User: How does this antibody Fv sit on its target, a copper chaperone from Methylophilaceae?

Target: MTTYKVEKISCMGCVNAITRVLQQGDATARVDADLTSKLIHVEASLSVEEVQQRLERAGYPAVLQA

Starting design: VH: QVQLVQSGAEVKKPGSSVKVSCKASGGTFSNSEVSWVRQAPGQGLEWMGWIFPSDGSTNYAQKFQGRVIITADESSNTAYMELNSLKSEDTAVYYCAKQNLEETPRGPYYLLSPLDIWGQGTMVTVSS VL: DIVLTQTPLSLPVSLGDQASISCRSSQSLDDDDLFIFVHWYLQKPGQSPKLLIYKDSIRASGVPDRFSGSGSGTDFTLKISRVEAEDLGVYFCSQETYKGRYTFGAGTKLELK

Advisor: The structures and outcomes here all come from computation, not from measured binding. Numbering is sequential along each chain, with HC and LC marking the binder's heavy and light chains.

HC Phe52 lies against target Met12, Gly13 and Asn16, while HC Asp55 hydrogen-bonds to the Met12 backbone. HC Glu33 and LC Glu96 form salt bridges with target Arg20. LC Tyr98 covers target Ala17, Val21 and Ala58, and LC Phe37 meets target Gln23 and Gln24.

User: What about valine in place of LC Thr97 and threonine in place of LC Lys99?

Advisor: Both original CDR-L3 residues graze target Arg20, and the lysine also brushes Ala17. Computed binding is about the same, so the starting design remains the parent, the best so far. Neither replacement keeps a steady contact, suggesting those light touches matter little.

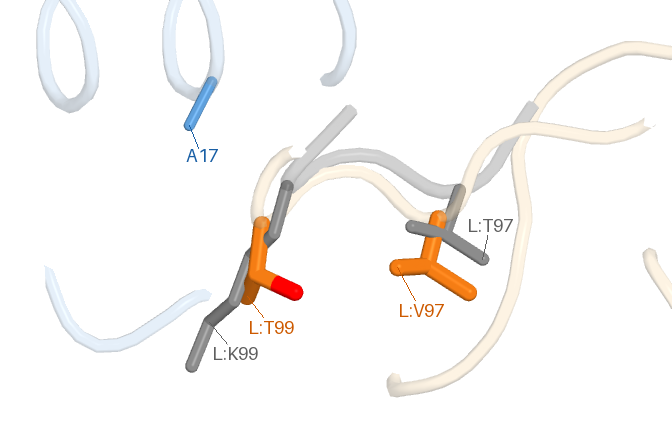
Valine in place of LC Thr97 and threonine in place of LC Lys99 near target Ala17, with old side chains gray, new ones orange and the target blue. Here and below, any dashes link polar atoms that lie close in one sampled model; a bond that most other predictions lack is treated as absent in the text.

User: And asparagine in place of HC Asp55, with threonine in place of HC Tyr110?

Advisor: The CDR-H2 aspartate bonds to target Met12, and the CDR-H3 tyrosine skims target Gln23 and Ala29 through Val31. This mutant is a poorer predicted binder and is dropped. The threonine's backbone bonds to Gln23, but the asparagine loses the Met12 bond. That loss may be responsible, though the changes are not separated.

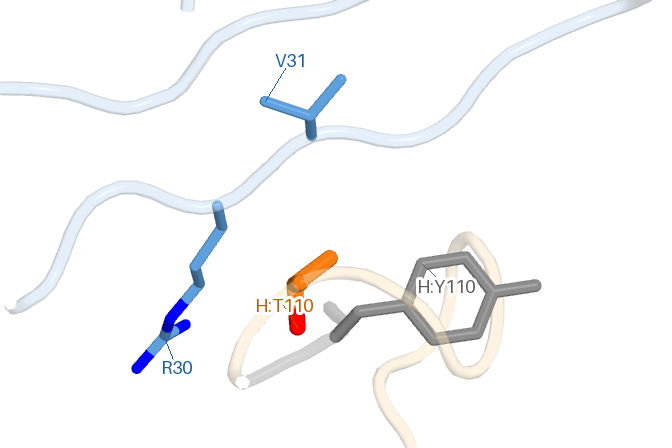
Threonine in place of HC Tyr110, with target Arg30 and Val31.

User: What about lysine in place of HC Ser57 and histidine in place of HC Ser113?

Advisor: The first serine rests against target Cys11, while the second has no stable contact. Predicted binding holds level, and the parent stays. The lysine still meets Cys11 and the histidine engages nothing, which may explain the tolerance.

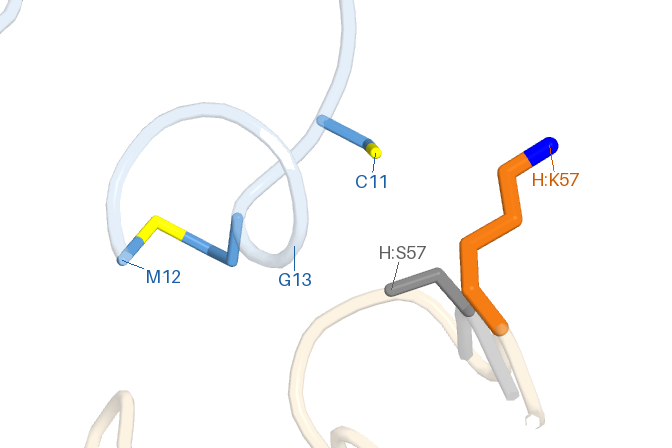
Lysine in place of HC Ser57, with target Cys11, Met12 and Gly13.

User: How does lysine in place of LC Tyr98 fare?

Advisor: The tyrosine covers the target's nonpolar Ala17, Val21 and Ala58. Computed binding is essentially unchanged, so the parent stays. The lysine only brushes target Ala17 and Arg57, but new contacts elsewhere, including a salt bridge from HC Glu102 to target Arg30, may compensate.

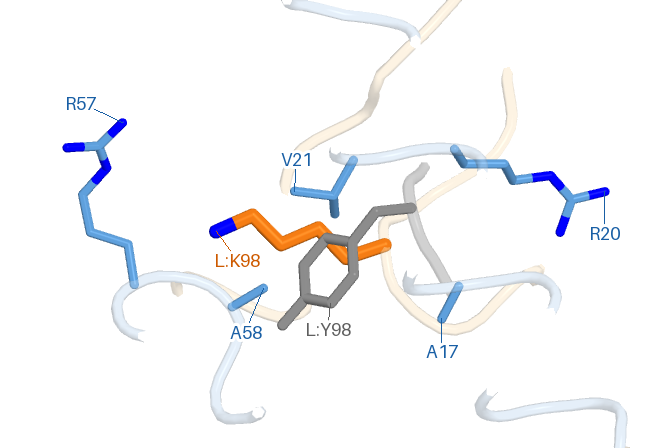
Lysine in place of LC Tyr98, with target Ala17, Val21, Arg57 and Ala58.

User: And glycine in place of LC Ile58?

Advisor: This CDR-L2 isoleucine just reaches target Ala27. The mutant is a comparable predicted binder and is not kept. Glycine loses that touch, which seems dispensable.

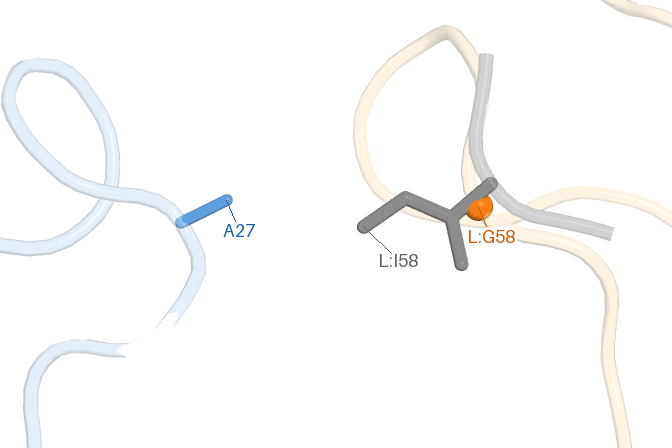
Glycine in place of LC Ile58, with target Ala27.

User: What about isoleucine in place of HC Asp55 and glutamine in place of LC Lys99?

Advisor: The aspartate holds the target's Met12 backbone, and the lysine grazes target Ala17 and Arg20. Computed binding goes down sharply, and both changes are discarded. No reliable pose emerges, so new contacts are unknown. Isoleucine's side chain cannot hydrogen-bond, a plausible cause, although the glutamine may contribute.

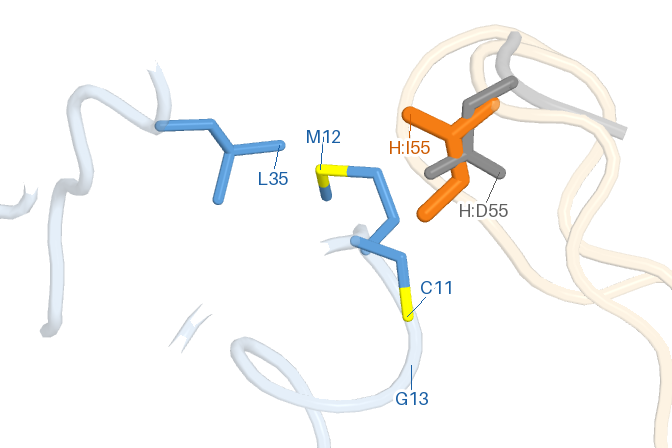
Isoleucine in place of HC Asp55, overlaid on the parent's pose, with target Cys11, Met12, Gly13 and Leu35.

User: And alanine in place of HC Asp55, alone?

Advisor: The aspartate both touches target Met12 and bonds to its backbone. This change is predicted to impair binding severely, so the parent stays. Again the binder cannot be placed with confidence, but here the position is isolated. Since the asparagine and isoleucine mutants also suffer, the site probably needs a carboxylate, a strong hydrogen-bond acceptor.

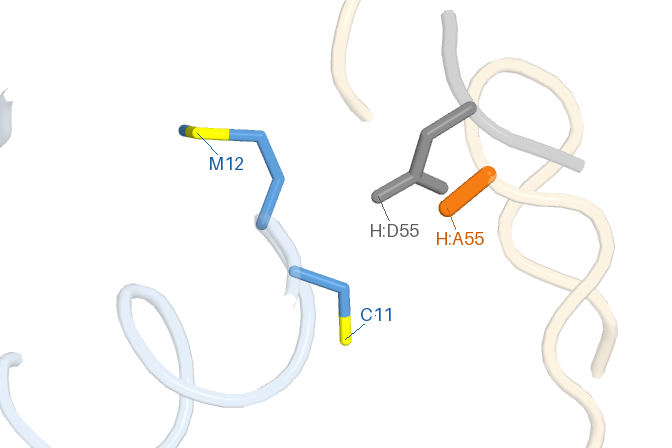
Alanine in place of HC Asp55, with target Cys11 and Met12.

User: What about tyrosine in place of HC Leu111 and glutamate in place of LC Arg101?

Advisor: The CDR-H3 leucine brushes target Gln23, and the CDR-L3 arginine has no steady contact. This mutant is a far better predicted binder and becomes the parent.

The contacts do not explain why: the tyrosine still only brushes Gln23, and the glutamate engages nothing. HC Glu33 gains a hydrogen bond to target Asn16, but that also appears in neutral mutants. Reversing the charge might suit a target face bearing Arg20 and Arg57, yet neither change can be credited alone.

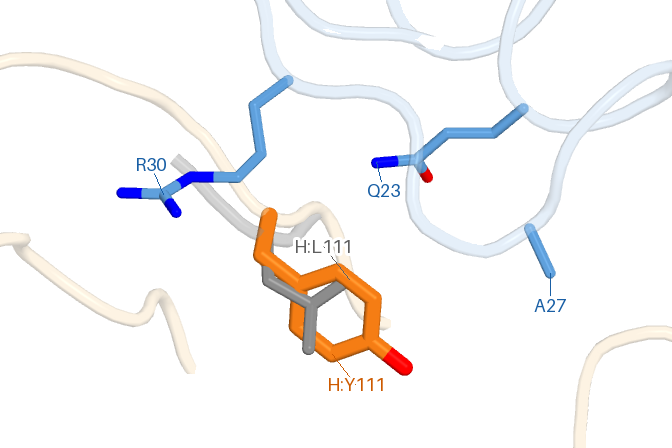
Tyrosine in place of HC Leu111, with target Gln23, Ala27 and Arg30.

User: And phenylalanine in place of HC Tyr111, with serine in place of LC Phe37?

Advisor: The tyrosine grazes target Gln23, while LC Phe37 now lies against target Arg20, Gln23 and Gln24. Computed binding stays about level, and the parent is retained. The new phenylalanine skims target Gln23 and Ala27, and the serine loses contact. The pose shifts, and HC Arg106 gains hydrogen bonds to target Thr28, perhaps offsetting the loss.

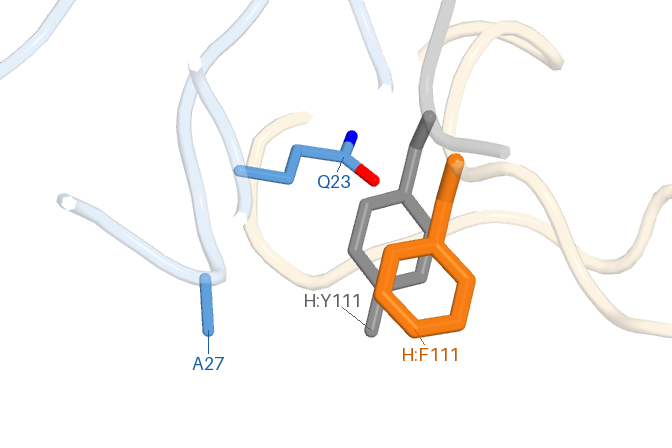
Phenylalanine in place of HC Tyr111, with target Gln23 and Ala27.

User: How does glutamine in place of LC Gly100 fare?

Advisor: This CDR-L3 glycine lightly touches target Arg20. The mutant is a much poorer predicted binder and is dropped. Glutamine presses against target Asn16 and Arg20, while two hydrogen bonds disappear: HC Glu33 to Asn16, and the LC Tyr98 backbone to Arg20. The added side chain probably crowds this polar cluster or alters the loop's shape.

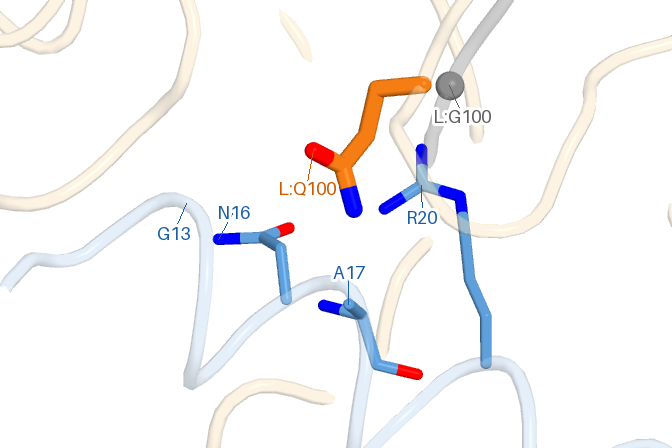
Glutamine in place of LC Gly100, with target Gly13, Asn16, Ala17 and Arg20.

User: What about glycine in place of HC Pro108?

Advisor: The CDR-H3 proline skims target Asp32. Predicted binding is much the same, so the parent stays. The glycine's backbone bonds to Asp32, a gain possibly balanced by the cost of ordering a more flexible loop.

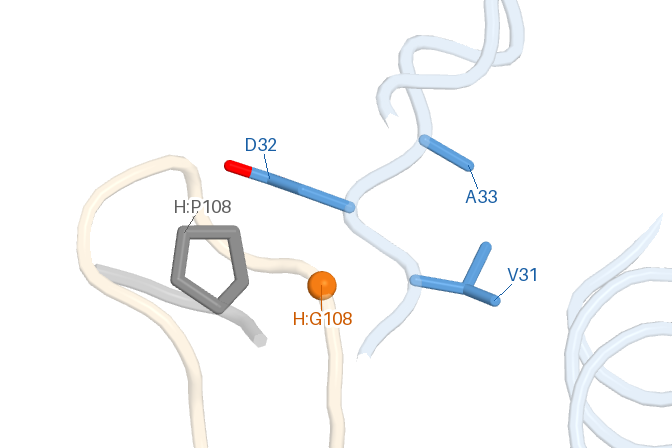
Glycine in place of HC Pro108, with target Val31, Asp32 and Ala33.

User: And threonine in place of HC Phe52?

Advisor: In this parent, the CDR-H2 ring rests on target Met12. Computed binding hardly moves, and the change is not kept. Threonine also meets Met12, so an aromatic ring appears unnecessary.

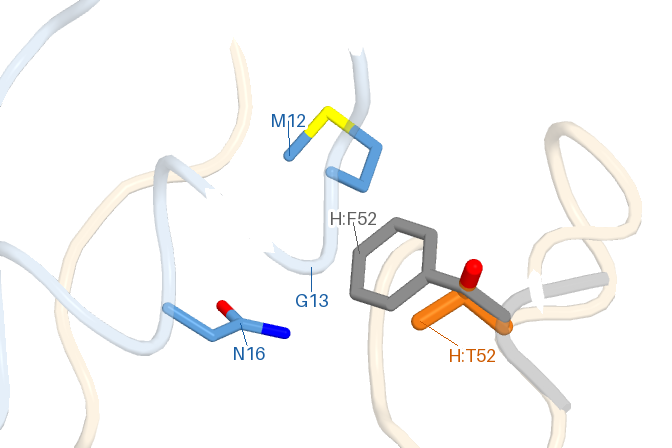
Threonine in place of HC Phe52, with target Met12, Gly13 and Asn16.

User: What does tryptophan in place of LC Lys99 do?

Advisor: The lysine now grazes only target Arg20. The change is predicted to impair binding and is discarded. Tryptophan settles against target Ala17 and Tyr60, but LC Phe37 loses its contact with Arg20. Bulk may disturb the fit, since the smaller threonine is tolerated in an earlier mutant.

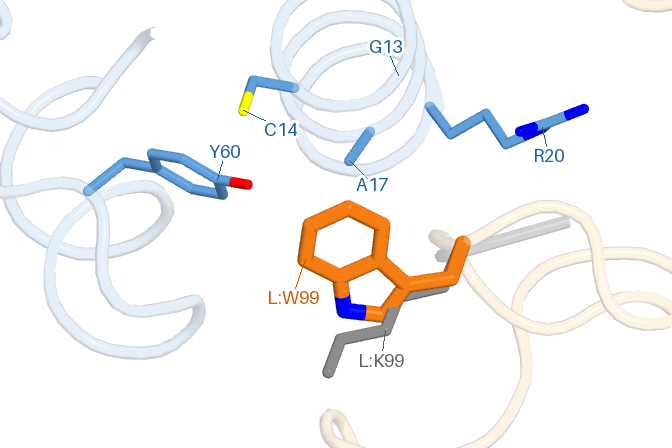
Tryptophan in place of LC Lys99, with target Ala17, Arg20 and Tyr60.

User: And glutamine in place of HC Glu33, with glutamate in place of LC Tyr98?

Advisor: HC Glu33, in CDR-H1, bonds to target Asn16 and pairs with Arg20. The tyrosine covers target Ala17, Val21 and Ala58, and its backbone bonds to Arg20. Computed binding goes down, so the parent stays.

The glutamine makes only a hydrogen bond to Arg20, while the new glutamate keeps the backbone bond and the Val21 contact. Losing the salt bridge is a likely cause, since lysine is tolerated in place of LC Tyr98, but neither change is isolated.

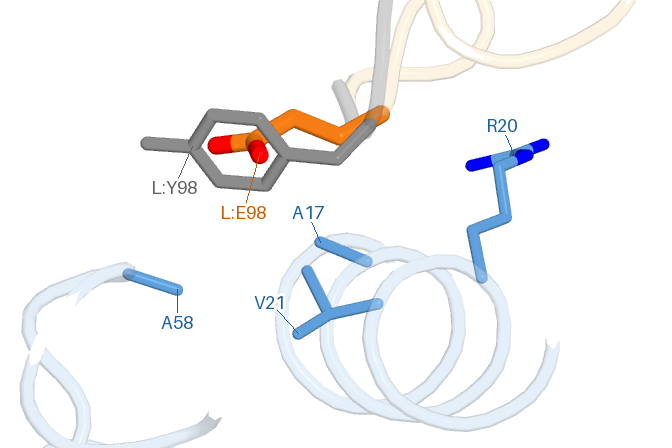
Glutamate in place of LC Tyr98, with target Ala17, Arg20, Val21 and Ala58.

User: What about proline in place of HC Tyr109 and tyrosine in place of LC Phe35?

Advisor: HC Tyr109 lies against target Met1, Arg30 and Asp32. LC Phe35, in CDR-L1, nestles among target Val21, Gln24, Arg54, Arg57 and Ala58. The mutant is a poorer predicted binder and is dropped. Neither replacement holds a steady contact. Proline may reshape CDR-H3, or the added hydroxyl may fit badly between the target's helices.

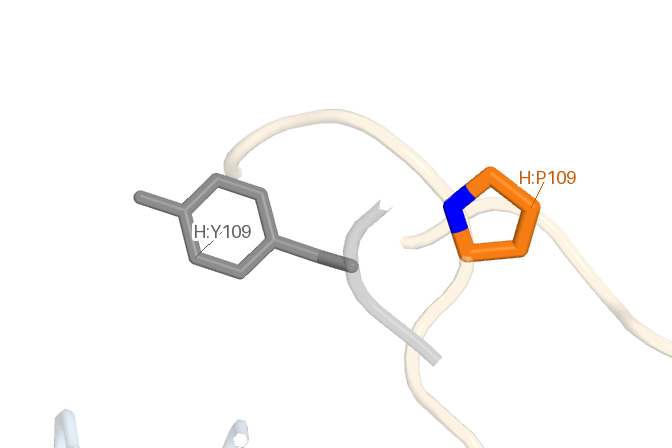
Proline in place of HC Tyr109, with the parent overlaid on the new pose and no target residue close enough to draw.

User: And serine in place of LC Ile36?

Advisor: This CDR-L1 isoleucine brushes target Gln24. The change is predicted to improve binding, and the mutant becomes the parent. Serine touches Gln24 just as lightly, but the LC Asp32 backbone gains a hydrogen bond to target Arg57. A small polar residue may let the loop settle closer.

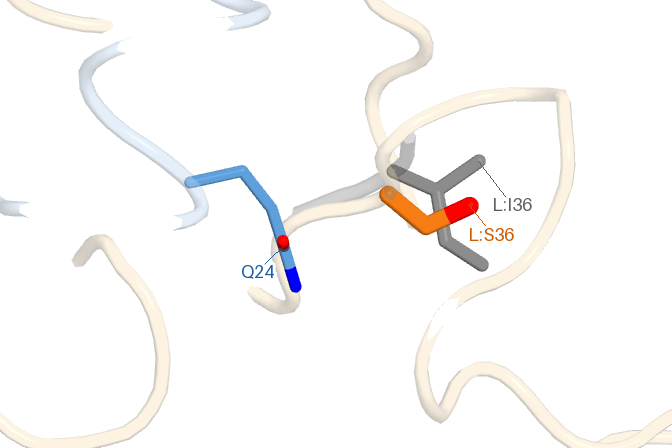
Serine in place of LC Ile36, with target Gln24.

User: Which design is best overall?

Advisor: It carries tyrosine in place of HC Leu111, glutamate in place of LC Arg101 and serine in place of LC Ile36. It is a far better predicted binder than the start, with a confidently modelled interface.

Final design: VH: QVQLVQSGAEVKKPGSSVKVSCKASGGTFSNSEVSWVRQAPGQGLEWMGWIFPSDGSTNYAQKFQGRVIITADESSNTAYMELNSLKSEDTAVYYCAKQNLEETPRGPYYYLSPLDIWGQGTMVTVSS VL: DIVLTQTPLSLPVSLGDQASISCRSSQSLDDDDLFSFVHWYLQKPGQSPKLLIYKDSIRASGVPDRFSGSGSGTDFTLKISRVEAEDLGVYFCSQETYKGEYTFGAGTKLELK

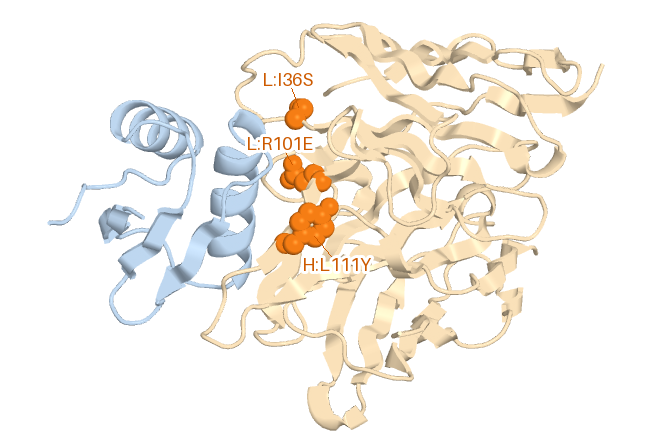
The final complex, with the target pale blue, the binder pale orange and side chains that differ from the start as orange spheres.

User: What does this target want from a binder?

Advisor: The predictions favor acidic side chains at the main polar contacts. HC Asp55, at the target's Met12 backbone, has the clearest support. HC Glu33 and LC Glu96 pair with target Arg20, and in the final model LC Asp33 pairs with target Arg57.

They also favor keeping LC Phe35 between the target's helices and HC Tyr109 against target Arg30, although these rings are only tested together. HC Phe52, LC Phe37 and LC Tyr98 make contacts but tolerate some replacements. At the edge of the interface, the predictions prefer a small polar LC Ser36 and the combination of HC Tyr111 with LC Glu101.

They argue against removing the HC Asp55 carboxylate, probably that of HC Glu33 too, and against adding bulk at LC Lys99 or Gly100, where extra contacts near target Arg20 come with poorer predicted binding.